Point mutations in a nanobody against ribosome-binding factor A

The target was ribosome-binding factor A from Hydrogenothermaceae, a bacterial protein that assists maturation of the small ribosomal subunit.

Target sequence: MREKSHRMEKVNSMLKKELSEIISEEIALSKDNFITVSFVDTTADLSEAQVFISALKDEEEILEVLNKQSGHIRYVLGKRIRIKKTPKLLFKKDIFELNISL

Starting nanobody sequence: QVQLVESGGGSVQAGGSLRLSCAASGSISRFYVMAWFRQAPGKGREGVAVIANKTYYADAVKGRFTISQDNAKNTLYLQMNSLKPEDTAMYYCAASKEILLVSEIFDPDEYNYWGQGTQVTVSS

Co-folded model of the target and the binder:
């Protein structure tokens, strides 16, 4: 499935970039904090995207806010991208990135 | 409970500068968002400047005012340069213990901690 993997890799990369910008514009974090969108895993039919994030601090509270606002974030995303369907967003903790950050 | 106390207000001629301070009785690092609001007589409170992981300014003050904070001193600052008569108002320090959306940061109803204000008067 190399061709499908390449297509979804492009979709996931585009969503990662756009979602990183949208989150930065929509959420006012505490001083010295930041959110990283580590990766996006989108279904092939574009119905859903899992968005894996980490933050320097307050990660659970940030996830709660992002998921509460996921409809608004999806609306803004839909205005910025030119794909056939804007996926529903589920924000999740990036547990794989925790072992790299020191 | 954390208390916020403003100081540094006063009277100044147009074109002058003032630096406002907001001292907190506890650690300001516990707040997600801190802000300066102002209220002219007969008007509602309006947002002036907000500090979070970024700084945000009302259009009327961009380029003239600078918000900053010093966590070691538990103090929020507002440096006000090139003051105009329309800057005359009571200035308030505010804080939130909740994550705010950027669309909400200039809404005074989103802030639960307030100082009592310091008067700024700019004469022509």
């Amino acid at each position: 499935m190399r061709e499908k993997s390449h297509r979804m890799e492009k979709v996931n990369s585009m969503l990662k970039k756009e979602l990183s910008e949208i989150i930065s514009e929509e959420i006012a974090l505490s001083k010295d904090n930041f959110i990283t969108v580590s990766f996006v895993d989108t279904t092939a039919d574009l119905s859903e995207a899992q968005v894996f994030i980490s933050a320097l601090k307050d990660e659970e509270e940030i996830l709660e806010v992002l998921n509460k606002q996921s409809g608004h974030i999806r609306y803004v995303l839909g205005k910025r991208i030119r794909i056939k369907k804007t996926p529903k967003l589920l924000f999740k903790k990036d547990i794989f990135e925790l072992n790299i950050s020191l | 409970q954390v208390q916020l106390v403003e100081s540094g207000g006063g009277s100044v001629q147009a074109g002058g500068s003032l630096r406002l301070s907001c001292a907190a009785s506890g650690s300001i690092s516990r707040f997600y968002v801190m802000a300066w609001f102002r209220q002219a007589p007969g008007k509602g409170r309006e947002g002036v400047a907000v500090i979070a992981n970024k700084t945000y300014y009302a259009d009327a003050v961009k380029g003239r005012f600078t918000i900053s904070q010093d966590n070691a001193k538990n103090t929020l600052y507002l440096q006000m340069n090139s003051l105009k008569p329309e800057d005359t108002a009571m200035y308030y320090c505010a804080a939130s213990k909740e994550i705010l959306l950027v669309s909400e940061i200039f809404d005074p109803d989103e802030y639960n901690y307030w100082g009592q204000g310091t008067q700024v008067t700019v004469s022509s």

The site centred on the target loop from I27 to K31, together with N33 and the preceding helical residues S24 to E26. It extended to target D58 and a helix face bearing E61, I62, V65 and Q69. Numbering is sequential along each chain and follows no antibody scheme. All structures and binding outcomes were computed, and none came from experiment. Each mutation was made in the best design so far, called the reference, and compared with it.

Round 1 tested L100V in CDR3, where the leucine formed a backbone-to-backbone hydrogen bond with target A28. The predicted effect was negative. The variant could not be placed reliably on the target, but branching close to the main chain may have disturbed the backbone pairing.

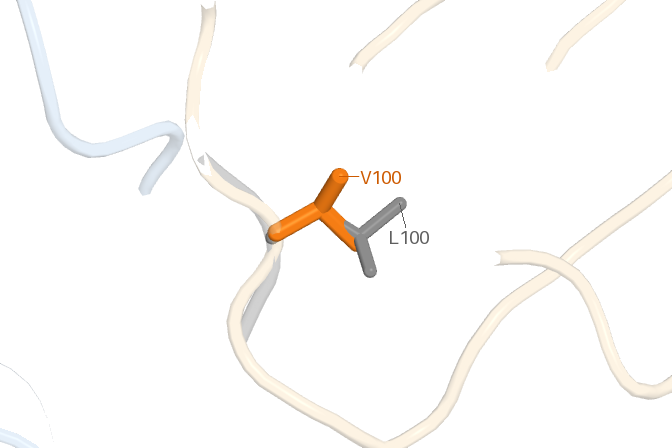
L100V is shown with the old side chain in gray and the new one in orange, and no target residue (blue in close-ups) is near enough to be drawn. Here and below, any dashes link polar atoms that lie close in one sampled model; the description keeps to bonds found in a majority of the models.

Round 2 introduced N53W in CDR2. The asparagine lay against target L29, and their backbones were hydrogen bonded. The variant came out far behind in the prediction. Its binding geometry was uncertain, although a bulky indole plausibly did not fit so close to the target loop.

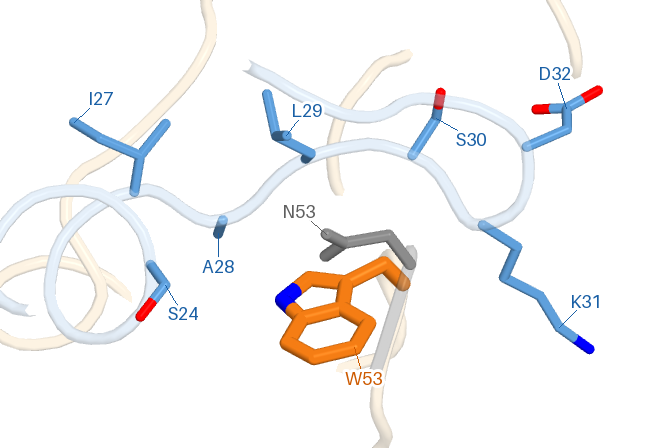
N53W is shown with target S24 and I27 to D32.

In round 3, L101F replaced a CDR3 leucine that rested on target Q69. The modelled interaction got weaker. No dependable arrangement of the complex emerged, so contacts could not explain the result.

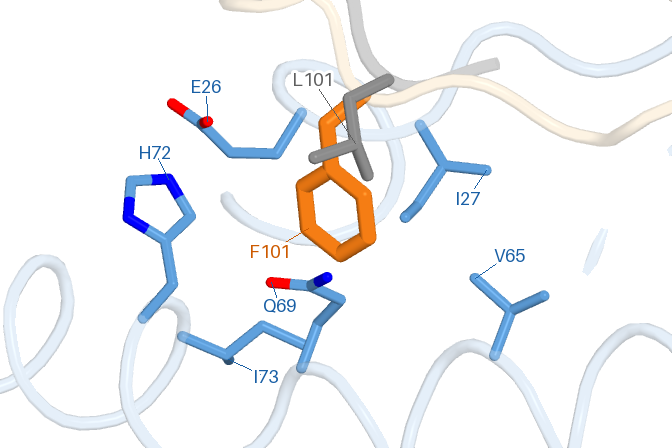
L101F is shown with target E26, I27, V65, Q69, H72 and I73.

Round 4 tested L100G, removing the side chain from the residue paired with the backbone of target A28. This was computed to be unfavorable, and the nanobody's placement was uncertain. Together with the valine result, it suggested that leucine helped hold CDR3 in a shape suited to that pairing.

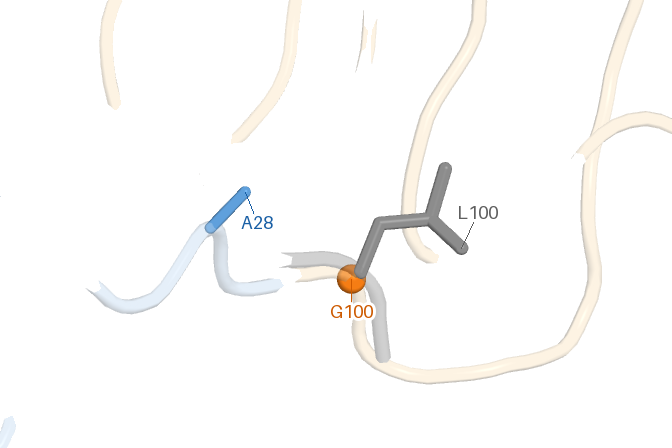
L100G is shown beside target A28.

Round 5 made A52D in CDR2, where the alanine packed against target A28. The predicted effect was strongly negative. No reliable complex was obtained, but a larger, charged group would probably be hard to accommodate where a methyl group had met the loop.

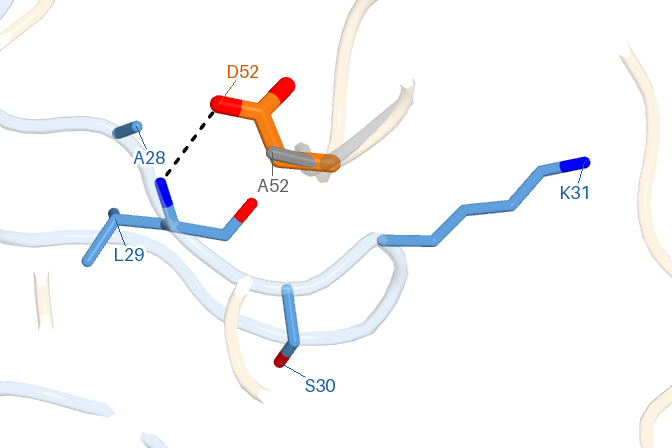
A52D is shown with target A28 to K31.

In round 6, N53D exchanged the amide beside target L29 for a carboxylate. The variant came out behind in the prediction, without a well-defined binding mode. Since the side chains are similar in size, the added charge or the loss of a hydrogen-bond donor was the likely cause.

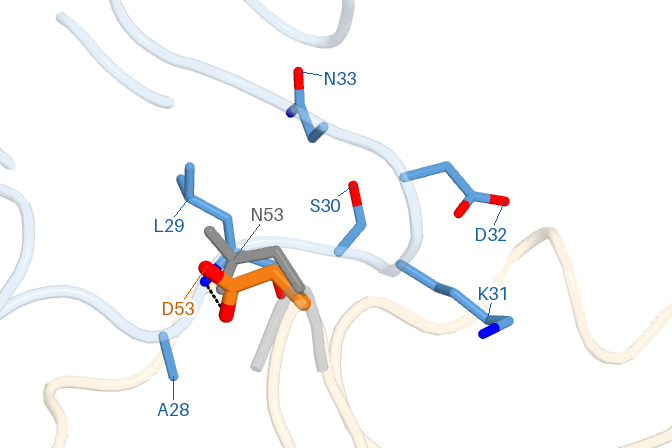
N53D is shown with target A28 to N33.

Round 7 tested K54F in CDR2, where the lysine donated a hydrogen bond to the backbone of target S24. The predicted effect was about neutral, and the reference was retained. Phenylalanine only grazed S24, which suggested that the hydrogen bond was dispensable.

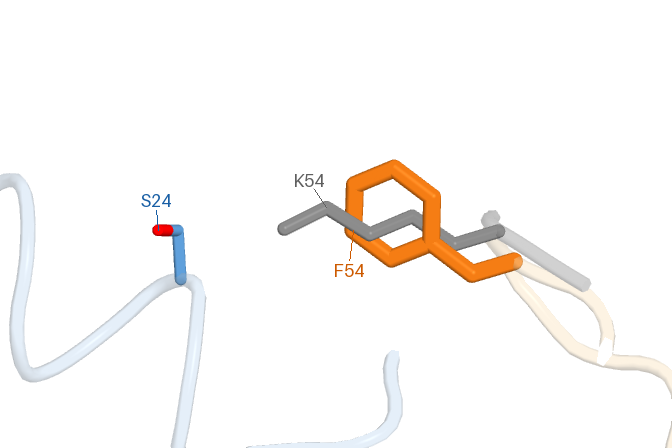
K54F is shown beside target S24.

Round 8 introduced V102P in CDR3. The valine lay along target E25, E26, I27 and A28, and its backbone bonded to that of E26. The modelled interaction got much weaker, and the geometry was left unresolved. Proline lacks an amide hydrogen and restricts the main chain, either of which could have broken the pairing.

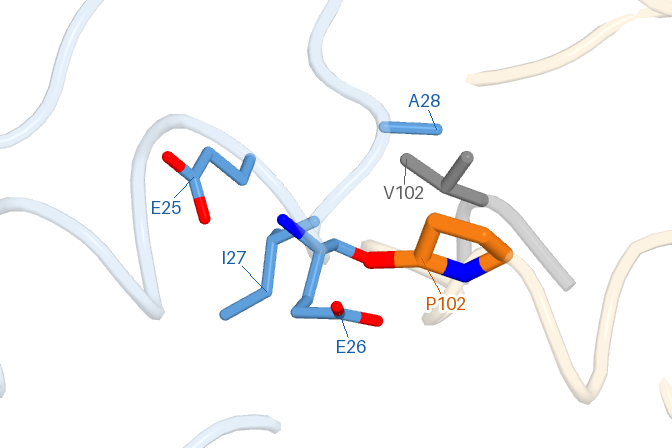
V102P is shown with target E25 to A28.

In round 9, K54G removed the side chain that reached the backbone of target S24. The mutation was computed to be highly unfavorable and gave no trustworthy placement. Because phenylalanine had been tolerated, extra flexibility in CDR2 was a likelier cause than the missing hydrogen bond.

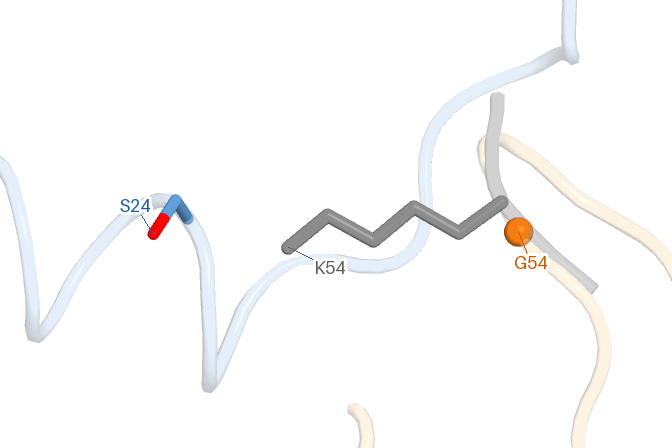
K54G is shown beside target S24.

Round 10 tested A52G, deleting the methyl group of the residue that sat against target A28. The predicted effect was positive, and this variant became the reference. Glycine made only glancing contact with target L29, S30 and K31, but other binder residues gained interactions. Y32 formed a backbone-to-backbone hydrogen bond with target S30, V33 packed against target A28, and N53 bonded to the backbone of target N33. Removing bulk probably let CDR1 and CDR2 settle closer to the loop, consistent with the cost of aspartate here.

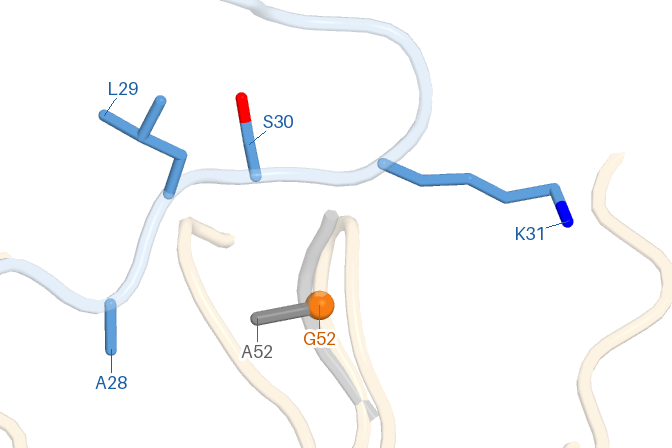
A52G is shown with target A28 to K31.

Round 11 added Y56F to the A52G reference, at a CDR2 tyrosine that lightly brushed target I27 and A28. It came out behind in the prediction. Phenylalanine kept no consistent contact with the target. The hydroxyl may have helped position the ring or CDR2, though such faint contacts explained little.

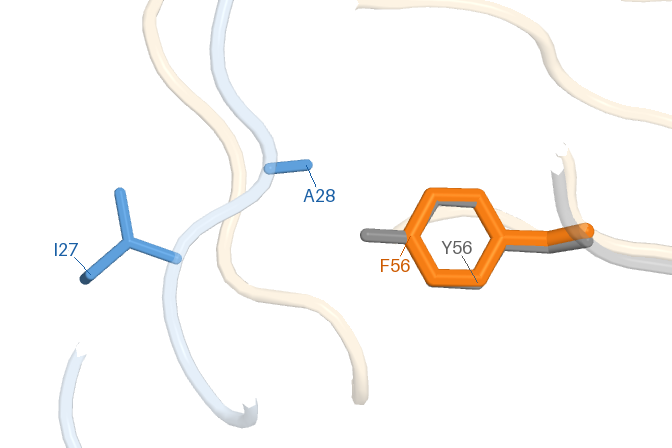
Y56F is shown with target I27 and A28.

Round 12 repeated L101F with G52 now present, the leucine still resting on target Q69. The predicted effect was negative. The ring reached target E26, I27, V65, Q69, H72 and I73, while binder V102 lost its packing against target I27. The broader contact apparently came at the expense of the neighboring residue's fit.

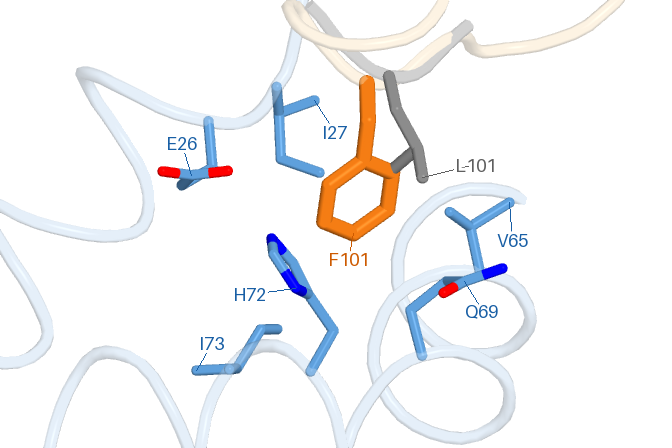
L101F is shown among target E26, I27, V65, Q69, H72 and I73.

Round 13 made Y32N in CDR1, where the tyrosine lay against target D58 and paired with the backbone of target S30. The modelled interaction got stronger, and the mutation joined A52G in the reference. Asparagine hydrogen bonded to the backbone of target A28 and S30 and packed against L29, although binder V33 lost its packing on A28. A compact amide probably suited the loop's exposed polar groups better than a large ring.

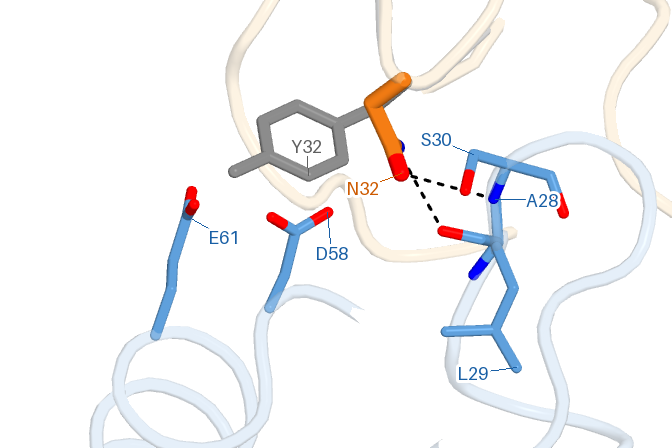
Y32N is shown with target A28, L29, S30, D58 and E61.

In round 14, I99F replaced a CDR3 isoleucine that packed against target E61, I62 and V65 and bonded to E61 through its own backbone. The variant came out far behind in the prediction. Phenylalanine kept those packing partners and added target L29 and D58, and binder K54 gained a hydrogen bond to target S24. However, the bond to E61 disappeared, binder N32 lost its bonds to target A28 and S30, and binder V102 no longer packed against target I27. The ring seemed to have crowded the space between helix and loop, displacing its neighbors.

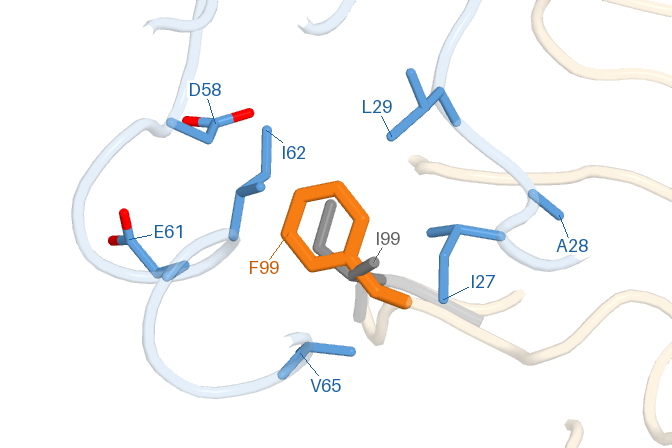
I99F is shown with target I27 to L29, D58, E61, I62 and V65.

Round 15 tested N32Q, lengthening the side chain that touched target L29 and bonded to the backbone of A28 and S30. This was computed to be favorable, and glutamine was carried forward. It exchanged those contacts for a hydrogen bond to target D58. The extra methylene presumably brought the amide within reach of the carboxylate, a good hydrogen-bond acceptor.

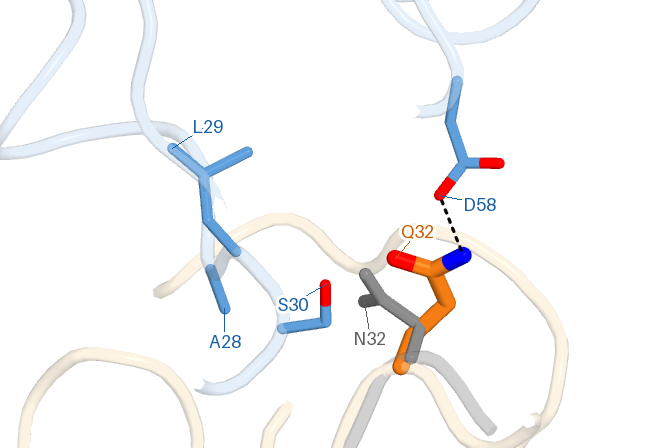
N32Q is shown with target A28, L29, S30 and D58.

Round 16 introduced V33A in CDR1, where the valine made only marginal contact with target A28 and L29. The modelled interaction got weaker. Alanine had no persistent target contact, and the larger valine may have served mainly to support the surrounding binder loops.

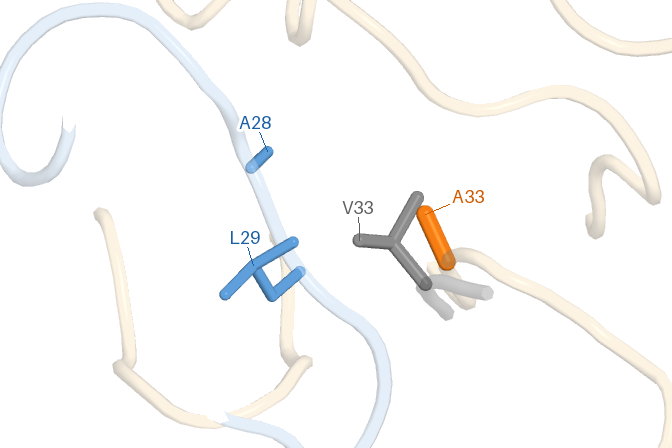
V33A is shown with target A28 and L29.

The best design carried A52G and Y32Q, the latter reached by way of asparagine. It came out far ahead of the starting nanobody in the prediction, and its interface was modelled with confidence.

Final nanobody sequence: QVQLVESGGGSVQAGGSLRLSCAASGSISRFQVMAWFRQAPGKGREGVAVIGNKTYYADAVKGRFTISQDNAKNTLYLQMNSLKPEDTAMYYCAASKEILLVSEIFDPDEYNYWGQGTQVTVSS

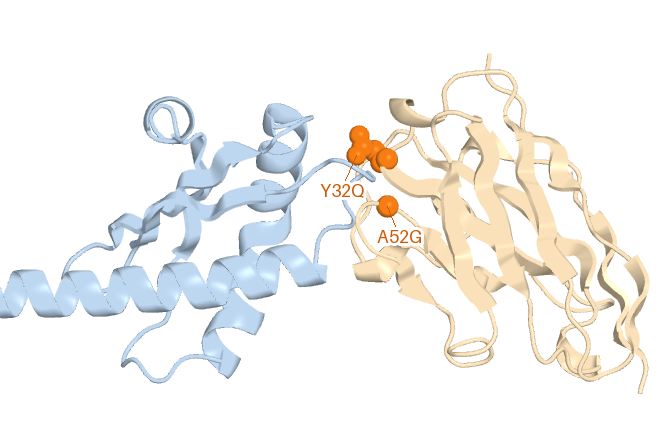
The final complex is shown with the target in pale blue, the binder in pale orange and the side chains that differ from the start as orange spheres.

Overall, the predictions favored a binder that paired its backbone with the target stretch from E26 to S30. Binder V102 paired with target E26, L100 with target A28, and N53 with target L29 and S30. Valine, leucine and asparagine, respectively, outperformed every replacement tried at those positions, and the neutral amide of N53 also reached the backbone of target N33. The target helix was best met by aliphatic side chains, with binder I99 against E61, I62 and V65 and binder L101 against Q69. The nanobody's own framework Q69 rested on target K31 but was never varied.

Around this core, the predictions favored glycine at binder position 52 and an amide at 32, preferably a glutamine able to reach target D58. Binder position 54 accepted lysine or phenylalanine but not glycine, and Y56 and V33 were worth keeping despite their sparse contacts. The binder changes to avoid were aromatic bulk at 53, 99 or 101, aspartate at 52 or 53, valine or glycine at 100, and proline at 102. A side chain that touched more of the target brought no predicted benefit when its neighbors lost their fit against the loop.